# Designing a minibinder against a polyhydroxyalkanoic acid system family protein

The target is a polyhydroxyalkanoic acid system family protein from a Xanthomonadales bacterium, and the sequence used here may represent a single domain.

Target sequence: MSSILIIHQHNCSKNEACQRAEHMLDDIANDYNLKIEHDGDGQIYFSGSGIQGEVEINHEEIHISASLGFLMLAFKPIISDKIKNKLEEIF

Starting binder, a 64-residue minibinder: QSILSELRLALRLIKKEARKDPARAARVARPVRARFLAYLRNRSGGGEFEEEEEEEEEEEEEEA

Predicted complex (target, then binder):
Amino acid sequence: MSSILIIHQHNCSKNEACQRAEHMLDDIANDYNLKIEHDGDGQIYFSGSGIQGEVEINHEEIHISASLGFLMLAFKPIISDKIKNKLEEIF
Amino acid sequence: QSILSELRLALRLIKKEARKDPARAARVARPVRARFLAYLRNRSGGGEFEEEEEEEEEEEEEEA
């Protein structure tokens, strides 16, 4: 099991949480060269070389899960810390 | 294919991190290198790293 799973509470409307999450993901995507796809219903998918996953935004929480490739597993603590810090900045 | 793309990304990220936090970049570079070497070793079916002695006995030849 080499995935990252982060669950973070938010006190926003679902729509506001989605807007903030999309901004956060744009920042992260620039750092990690990720493709971002939105389905418009609180689901965001991201993928790149050795990183792929999804973000689910509910009315109370944001769930981020990522699967890391064999080499990118070495970045697991850095990626996890970056996501957590970003979440605390926006929520 | 996918492993080489991961390596390129990992190296770029290590360089990026080194500009901000060289110590953390080094802490990540080590496991990246170790995992890539392990990948190569498993592909080749070789576990020959026990032969460190072959490079160490250079004491005799590195009289330079």

The site centres on a hydrophobic stretch of the target, running from loop residue F70 into helical residues L71, M72, L73, A74, F75 and I78. Around it lie D31, Y32 and D81 in helices, and N33, S49, G50 and G69 in loops. The binder meets this surface with two helices.

Nothing here is tested in the laboratory: all structures and effects on binding are computed predictions. Each trial makes substitutions in the best binder so far, called the parent sequence.

## Trial 1: E6N, L9R and L13T

E6N, L9R and L13T together sharply lower predicted affinity. In the binder's first helix, E6 hydrogen-bonds to the backbone of target F70, L71 and M72, while L9 lies against target Y32 and M72, and L13 against Y32 and F75. The variant yields no reliable bound structure, so the loss cannot be traced to one substitution.

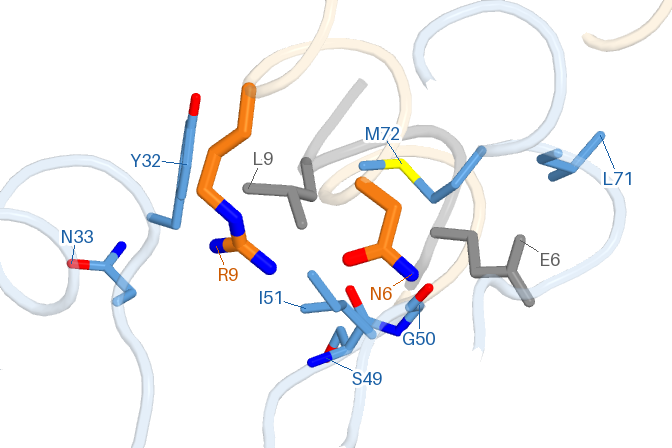
E6N and L9R near target Y32, L71 and M72, with old side chains in gray, new ones in orange and target residues in blue. Dashes in these pictures mark polar contacts in a single prediction; some don't hold up in repeat predictions, and the text doesn't count them.

## Trial 2: A26L, V28T and P31D

With A26L, V28T and P31D, the binder ranks far above the parent sequence in predicted binding. All lie in its second helix. Position 26 stays clear of the target, T28 keeps valine's contacts with target A74, F75 and I78, and the new aspartate touches A74 as proline did. Binder V32 loses contact with target F75.

These contacts do not explain the gain. Removing a proline may steady the helix, but that effect is not isolated. This variant becomes the parent sequence.

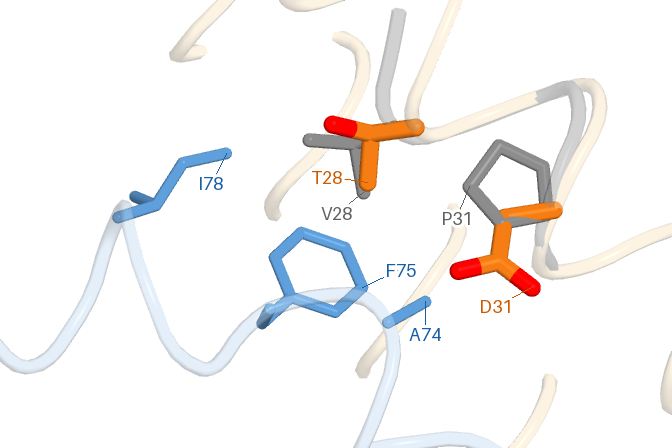
V28T and P31D beside target A74, F75 and I78.

## Trial 3: L9F and E48R

For the L9F, E48R variant, we would expect weaker binding than the parent's. The phenylalanine keeps leucine's contacts with target Y32 and M72 and adds S49 and I51, while binder L13 also reaches M72. Loop position 48 has no lasting contact with either charge. A broader interface is therefore not necessarily a better one, and the parent is retained.

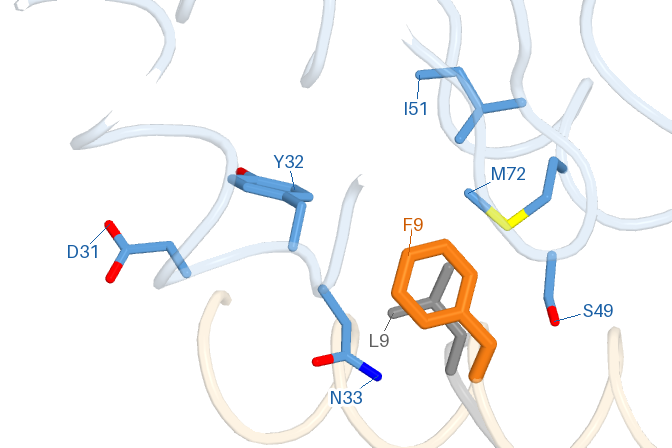
L9F among target Y32, S49, I51 and M72.

## Trial 4: I3G and L9M

I3G with L9M is predicted to be a large setback. Binder I3 rests on target L71, which glycine scarcely reaches. M9 preserves the contacts with target Y32 and M72 and adds N33. Glycine both removes hydrophobic surface and tends to loosen helices, a plausible cause of the loss, although methionine may contribute.

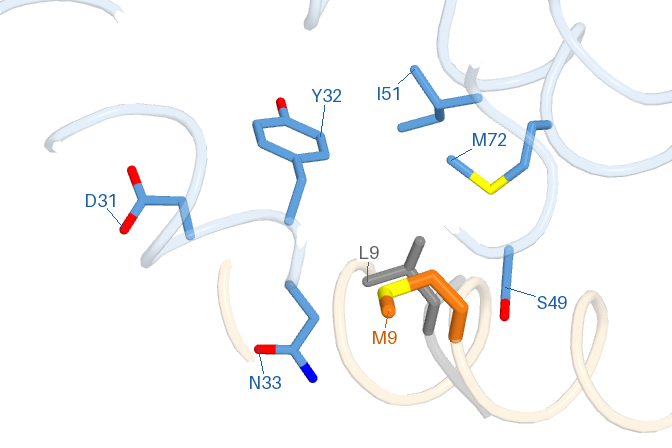
L9M near target Y32, N33 and M72.

## Trial 5: R12D and R35N

When R12D and R35N are introduced, predicted affinity falls. Binder R12 hydrogen-bonds to target N33 and the backbone of target D31; aspartate loses both bonds and places negative charge near an acidic residue. In the second helix, N35 retains arginine's packing and backbone hydrogen bond at target F70 but no longer reaches L71 or L73. Either shortened side chain could account for the decline.

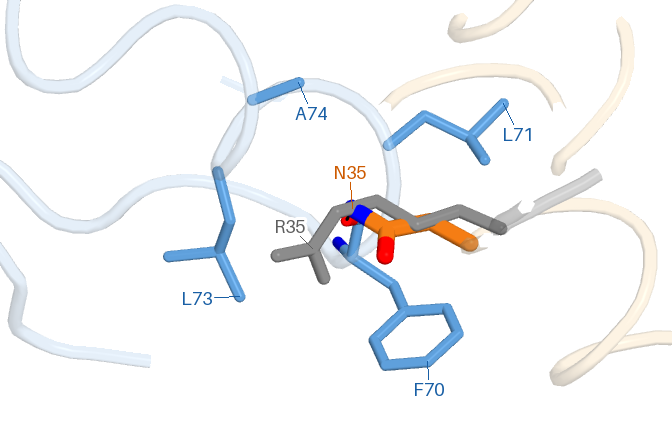
R35N beside target F70, L71 and L73.

## Trial 6: T28M, R35F and F36M

Carrying T28M, R35F and F36M, the binder ranks far below the parent in predicted binding. The original residues line the second helix, with T28 on target A74, F75 and I78, R35 on F70, L71 and L73, and F36 on L71. No dependable binding geometry emerges for the variant. Its new side chains are all hydrophobic, but matching the site's general character is apparently insufficient.

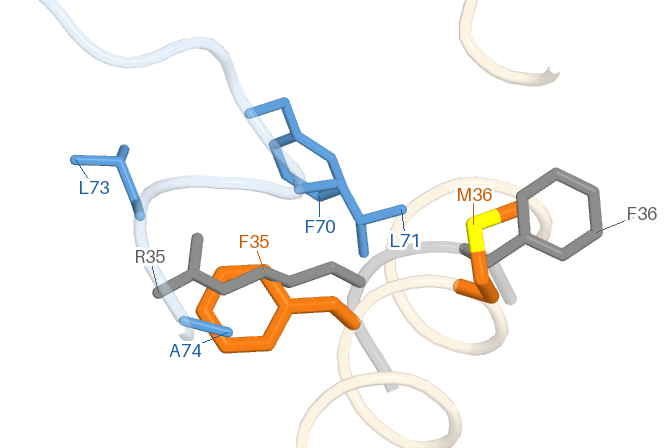
R35F and F36M near target F70, L71 and L73.

## Trial 7: I14L and A64D

The I14L, A64D variant is expected to bind on a par with the parent. Leucine, an isomer of isoleucine, maintains the contact with target F75, and binder V32 regains its own contact with that ring. Terminal position 64 remains off the interface. The conservative exchange seems tolerated, but neither substitution is carried forward.

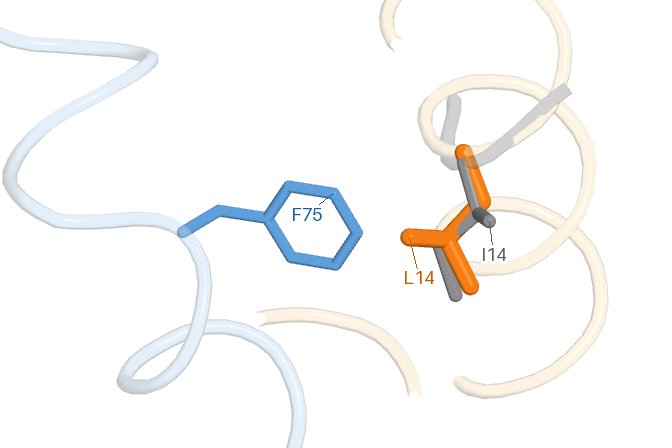
I14L against target F75.

## Trial 8: E6R and I14V

The prediction for E6R with I14V is a large setback. Binder V14 still touches target F75. R6, however, contacts only target S49, giving up glutamate's backbone hydrogen bonds to F70, L71 and M72 and its packing around G50 and G69. Binder F36 also leaves target L71. A carboxylate can accept hydrogen bonds from backbone NH groups, whereas arginine's side chain is a donor, so E6R is the likelier cause.

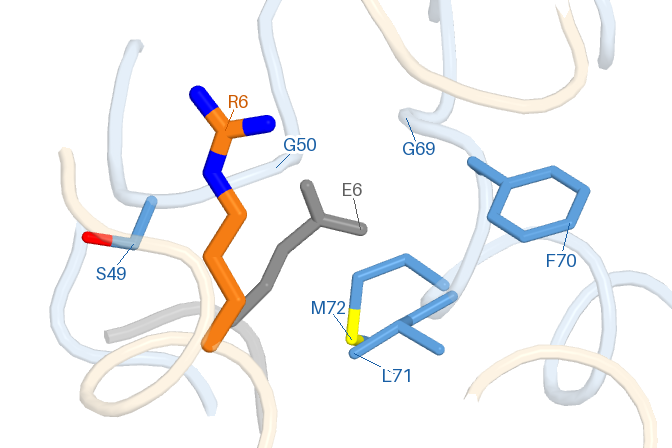
E6R near target S49, G69, F70, L71 and M72.

## Trial 9: S5D, L7K and L9K

Through S5D, L7K and L9K the first helix becomes more polar, and predicted affinity holds steady. Binder position 5 only grazes target S49, before and after. K7 lies on target L71 as leucine did, presumably using its aliphatic stem. K9 trades packing on target Y32 for hydrogen bonds to the Y32 and S49 backbones and still touches M72. Neither leucine appears essential, but the parent stays unchanged.

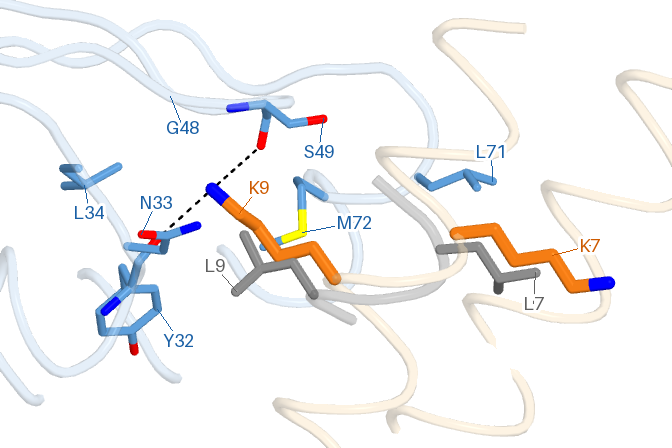
L7K and L9K near target Y32, S49, L71 and M72.

## Trial 10: L13F, T28W and D31L

L13F, T28W and D31L place the binder below the parent in predicted binding. Binder F13 extends beyond target Y32 and F75 to M72, I78 and I79, while W28 and L31 both lose target A74. The binder shifts, making new contacts along its first helix but drawing A10 away from target F75, and E17 and R24 away from I78. The larger rings may be prying it out of position.

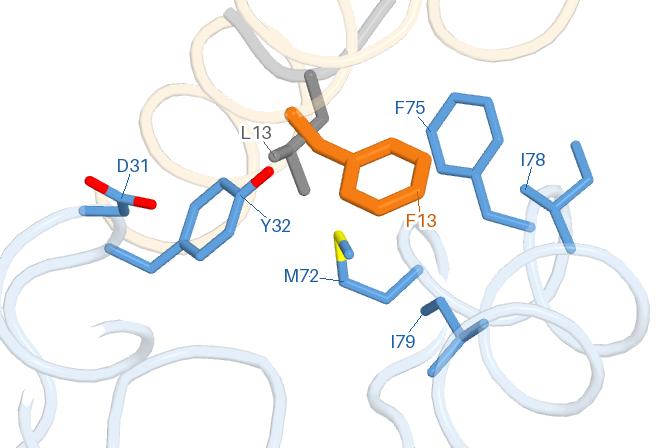
L13F among target Y32, M72, F75, I78 and I79.

## Trial 11: Q1E and L13M

With Q1E and L13M, we would expect much weaker binding than the parent's. The binder's terminal glutamine touches target S49, and glutamate does not. M13 keeps target Y32 and F75 and additionally reaches target D31. These small differences do not readily explain so large a drop.

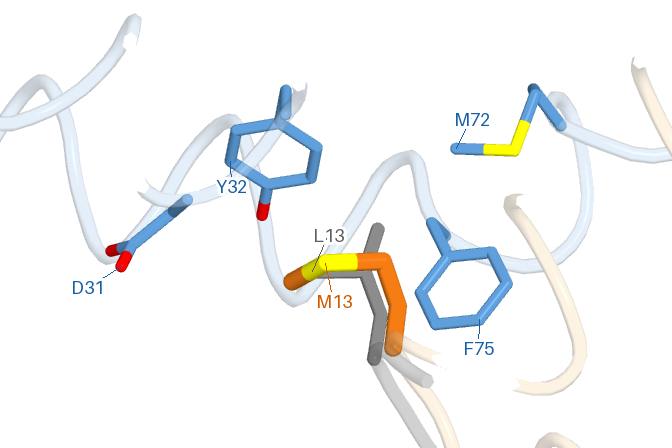
L13M near target D31, Y32 and F75.

## Trial 12: T28L and R35L

T28L with R35L is a predicted setback. Binder L28 touches the same target residues as threonine. L35 stays on target F70 and L71 and exchanges L73 for A74, but cannot supply arginine's hydrogen bond to the F70 backbone. Elsewhere, binder E6 loses its bond to target M72 and E17 loses I78. The substitutions may thus disturb the seating of both helices.

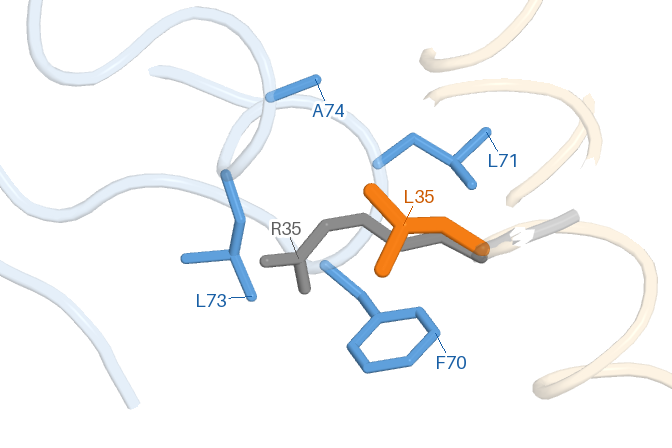
R35L beside target F70, L71, L73 and A74.

## Trial 13: Q1W and Y39L

Substituting Q1W and Y39L makes predicted affinity fall steeply. Tryptophan loses the binder's terminal contact with target S49. In the second helix, Y39 only brushes target F70, whereas leucine settles against F70 and L71. The added packing brings no net benefit, and the contacts leave the size of the loss unexplained.

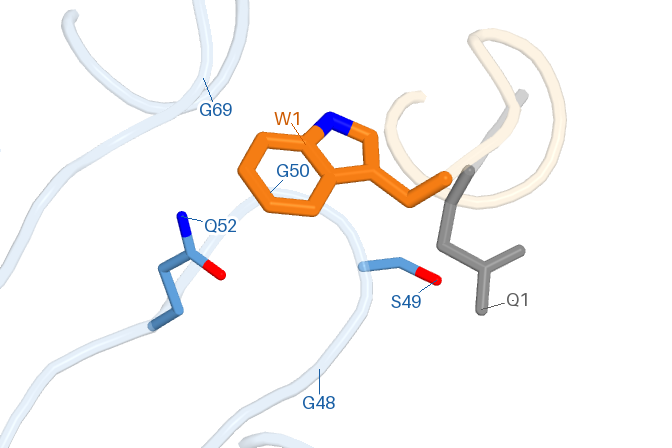
Q1W near target S49 and G50.

## Trial 14: R35W and Y39I

The R35W, Y39I binder is predicted to rank far below the parent. W35 touches target F70 and L73 but gives up L71 and the hydrogen bond to the F70 backbone. Binder I39 gains packing on target F70 and L71. Tryptophan may be too rigid to combine packing and hydrogen bonding as arginine does, though the loss of tyrosine could matter too.

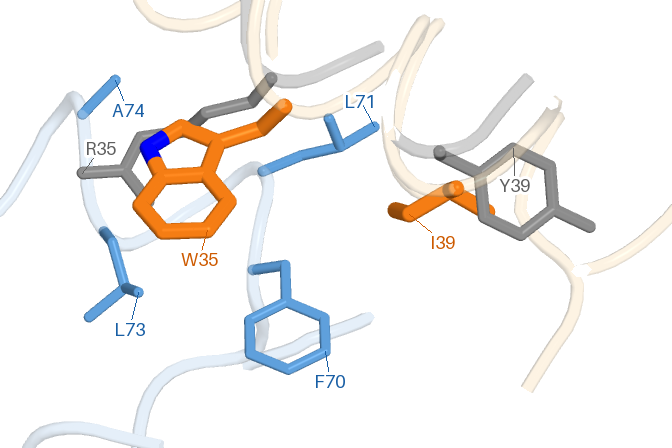
R35W and Y39I beside target F70, L71 and L73.

## Trial 15: S5H, D31F and Y39I

For S5H, D31F and Y39I, expected binding is much weaker than the parent's. Binder H5 remains barely within reach of target S49, F31 touches target A74 as aspartate did, and I39 lies against F70. No lost contact explains the result. Each replacement of Y39 has accompanied a large predicted loss, suggesting a role beyond direct contact, perhaps within the binder's fold.

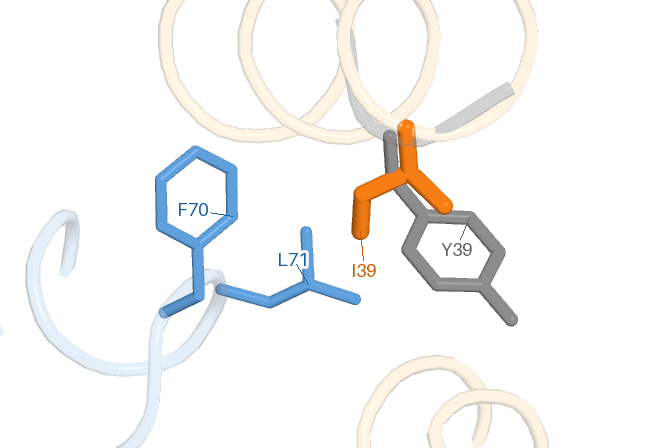
Y39I beside target F70 and L71.

## Trial 16: L9E and A38L

L9E with A38L is predicted to be an improvement. Binder E9 leaves target Y32 and M72 to touch and hydrogen-bond with N33, while binder L13 picks up M72. In the second helix, L38 packs against target F70, which alanine hardly reached. A polar partner for the asparagine and hydrophobic cover for the ring are both plausible benefits, but their shares cannot be separated. This variant becomes the parent sequence.

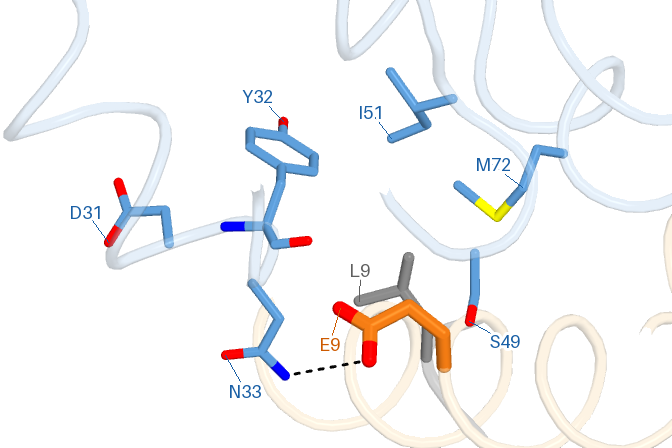
L9E near target Y32, N33 and M72.

## Trial 17: E6F and R35E

Introducing E6F and R35E greatly reduces predicted affinity. Binder E6 and R35 both hydrogen-bond to the target backbone around F70. Phenylalanine has no polar side-chain group, and glutamate reverses arginine's charge and replaces a donor with an acceptor. The variant has no well-defined bound position, consistent with losing these anchors, and is not kept.

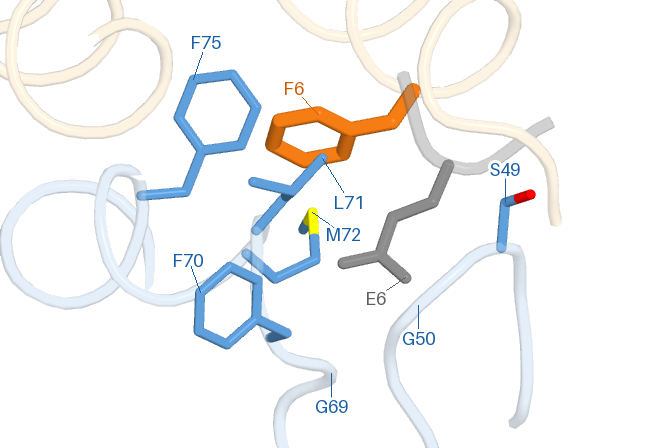
E6F near target G69, F70, L71 and M72.

## The resulting design

The best design combines A26L, V28T and P31D from trial 2 with L9E and A38L from trial 16. Its predicted binding is far better than the starting binder's, and its interface is modelled with confidence.

Final binder: QSILSELREALRLIKKEARKDPARALRTARDVRARFLLYLRNRSGGGEFEEEEEEEEEEEEEEA

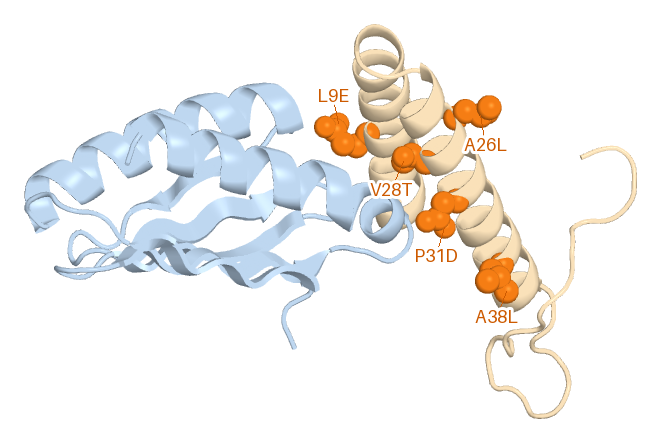
The final complex, with the target in pale blue, the binder in pale orange and side chains that differ from the start as orange spheres.

## What the target wants from a binder

The predictions favor polar anchors beside closely fitted hydrophobic packing, although substitutions were always tested in groups. Binder E6 supplies a carboxylate to the backbone of target F70, L71 and M72, and R35 combines a backbone hydrogen bond with a long stem for packing. Every variant replacing either is predicted to bind less well.

Hydrophobic cover comes from binder I3, L7 and F36 on target L71, L38 on F70, and L13 and I14 on F75. Position 7 appears to tolerate lysine, and position 14 leucine. Against target A74, the favored binder pair is a compact threonine at 28 and aspartate at 31.

At the rim, the predictions favor polar partners: binder E9 for target N33, R12 and K16 for target D31, and R24 for target D81. They argue against glycine at binder position 3, bulkier residues at 28 and 31, and replacing Q1, L13 or Y39. Extra hydrophobic contact is not a dependable route to stronger predicted binding, especially when it costs a backbone hydrogen bond.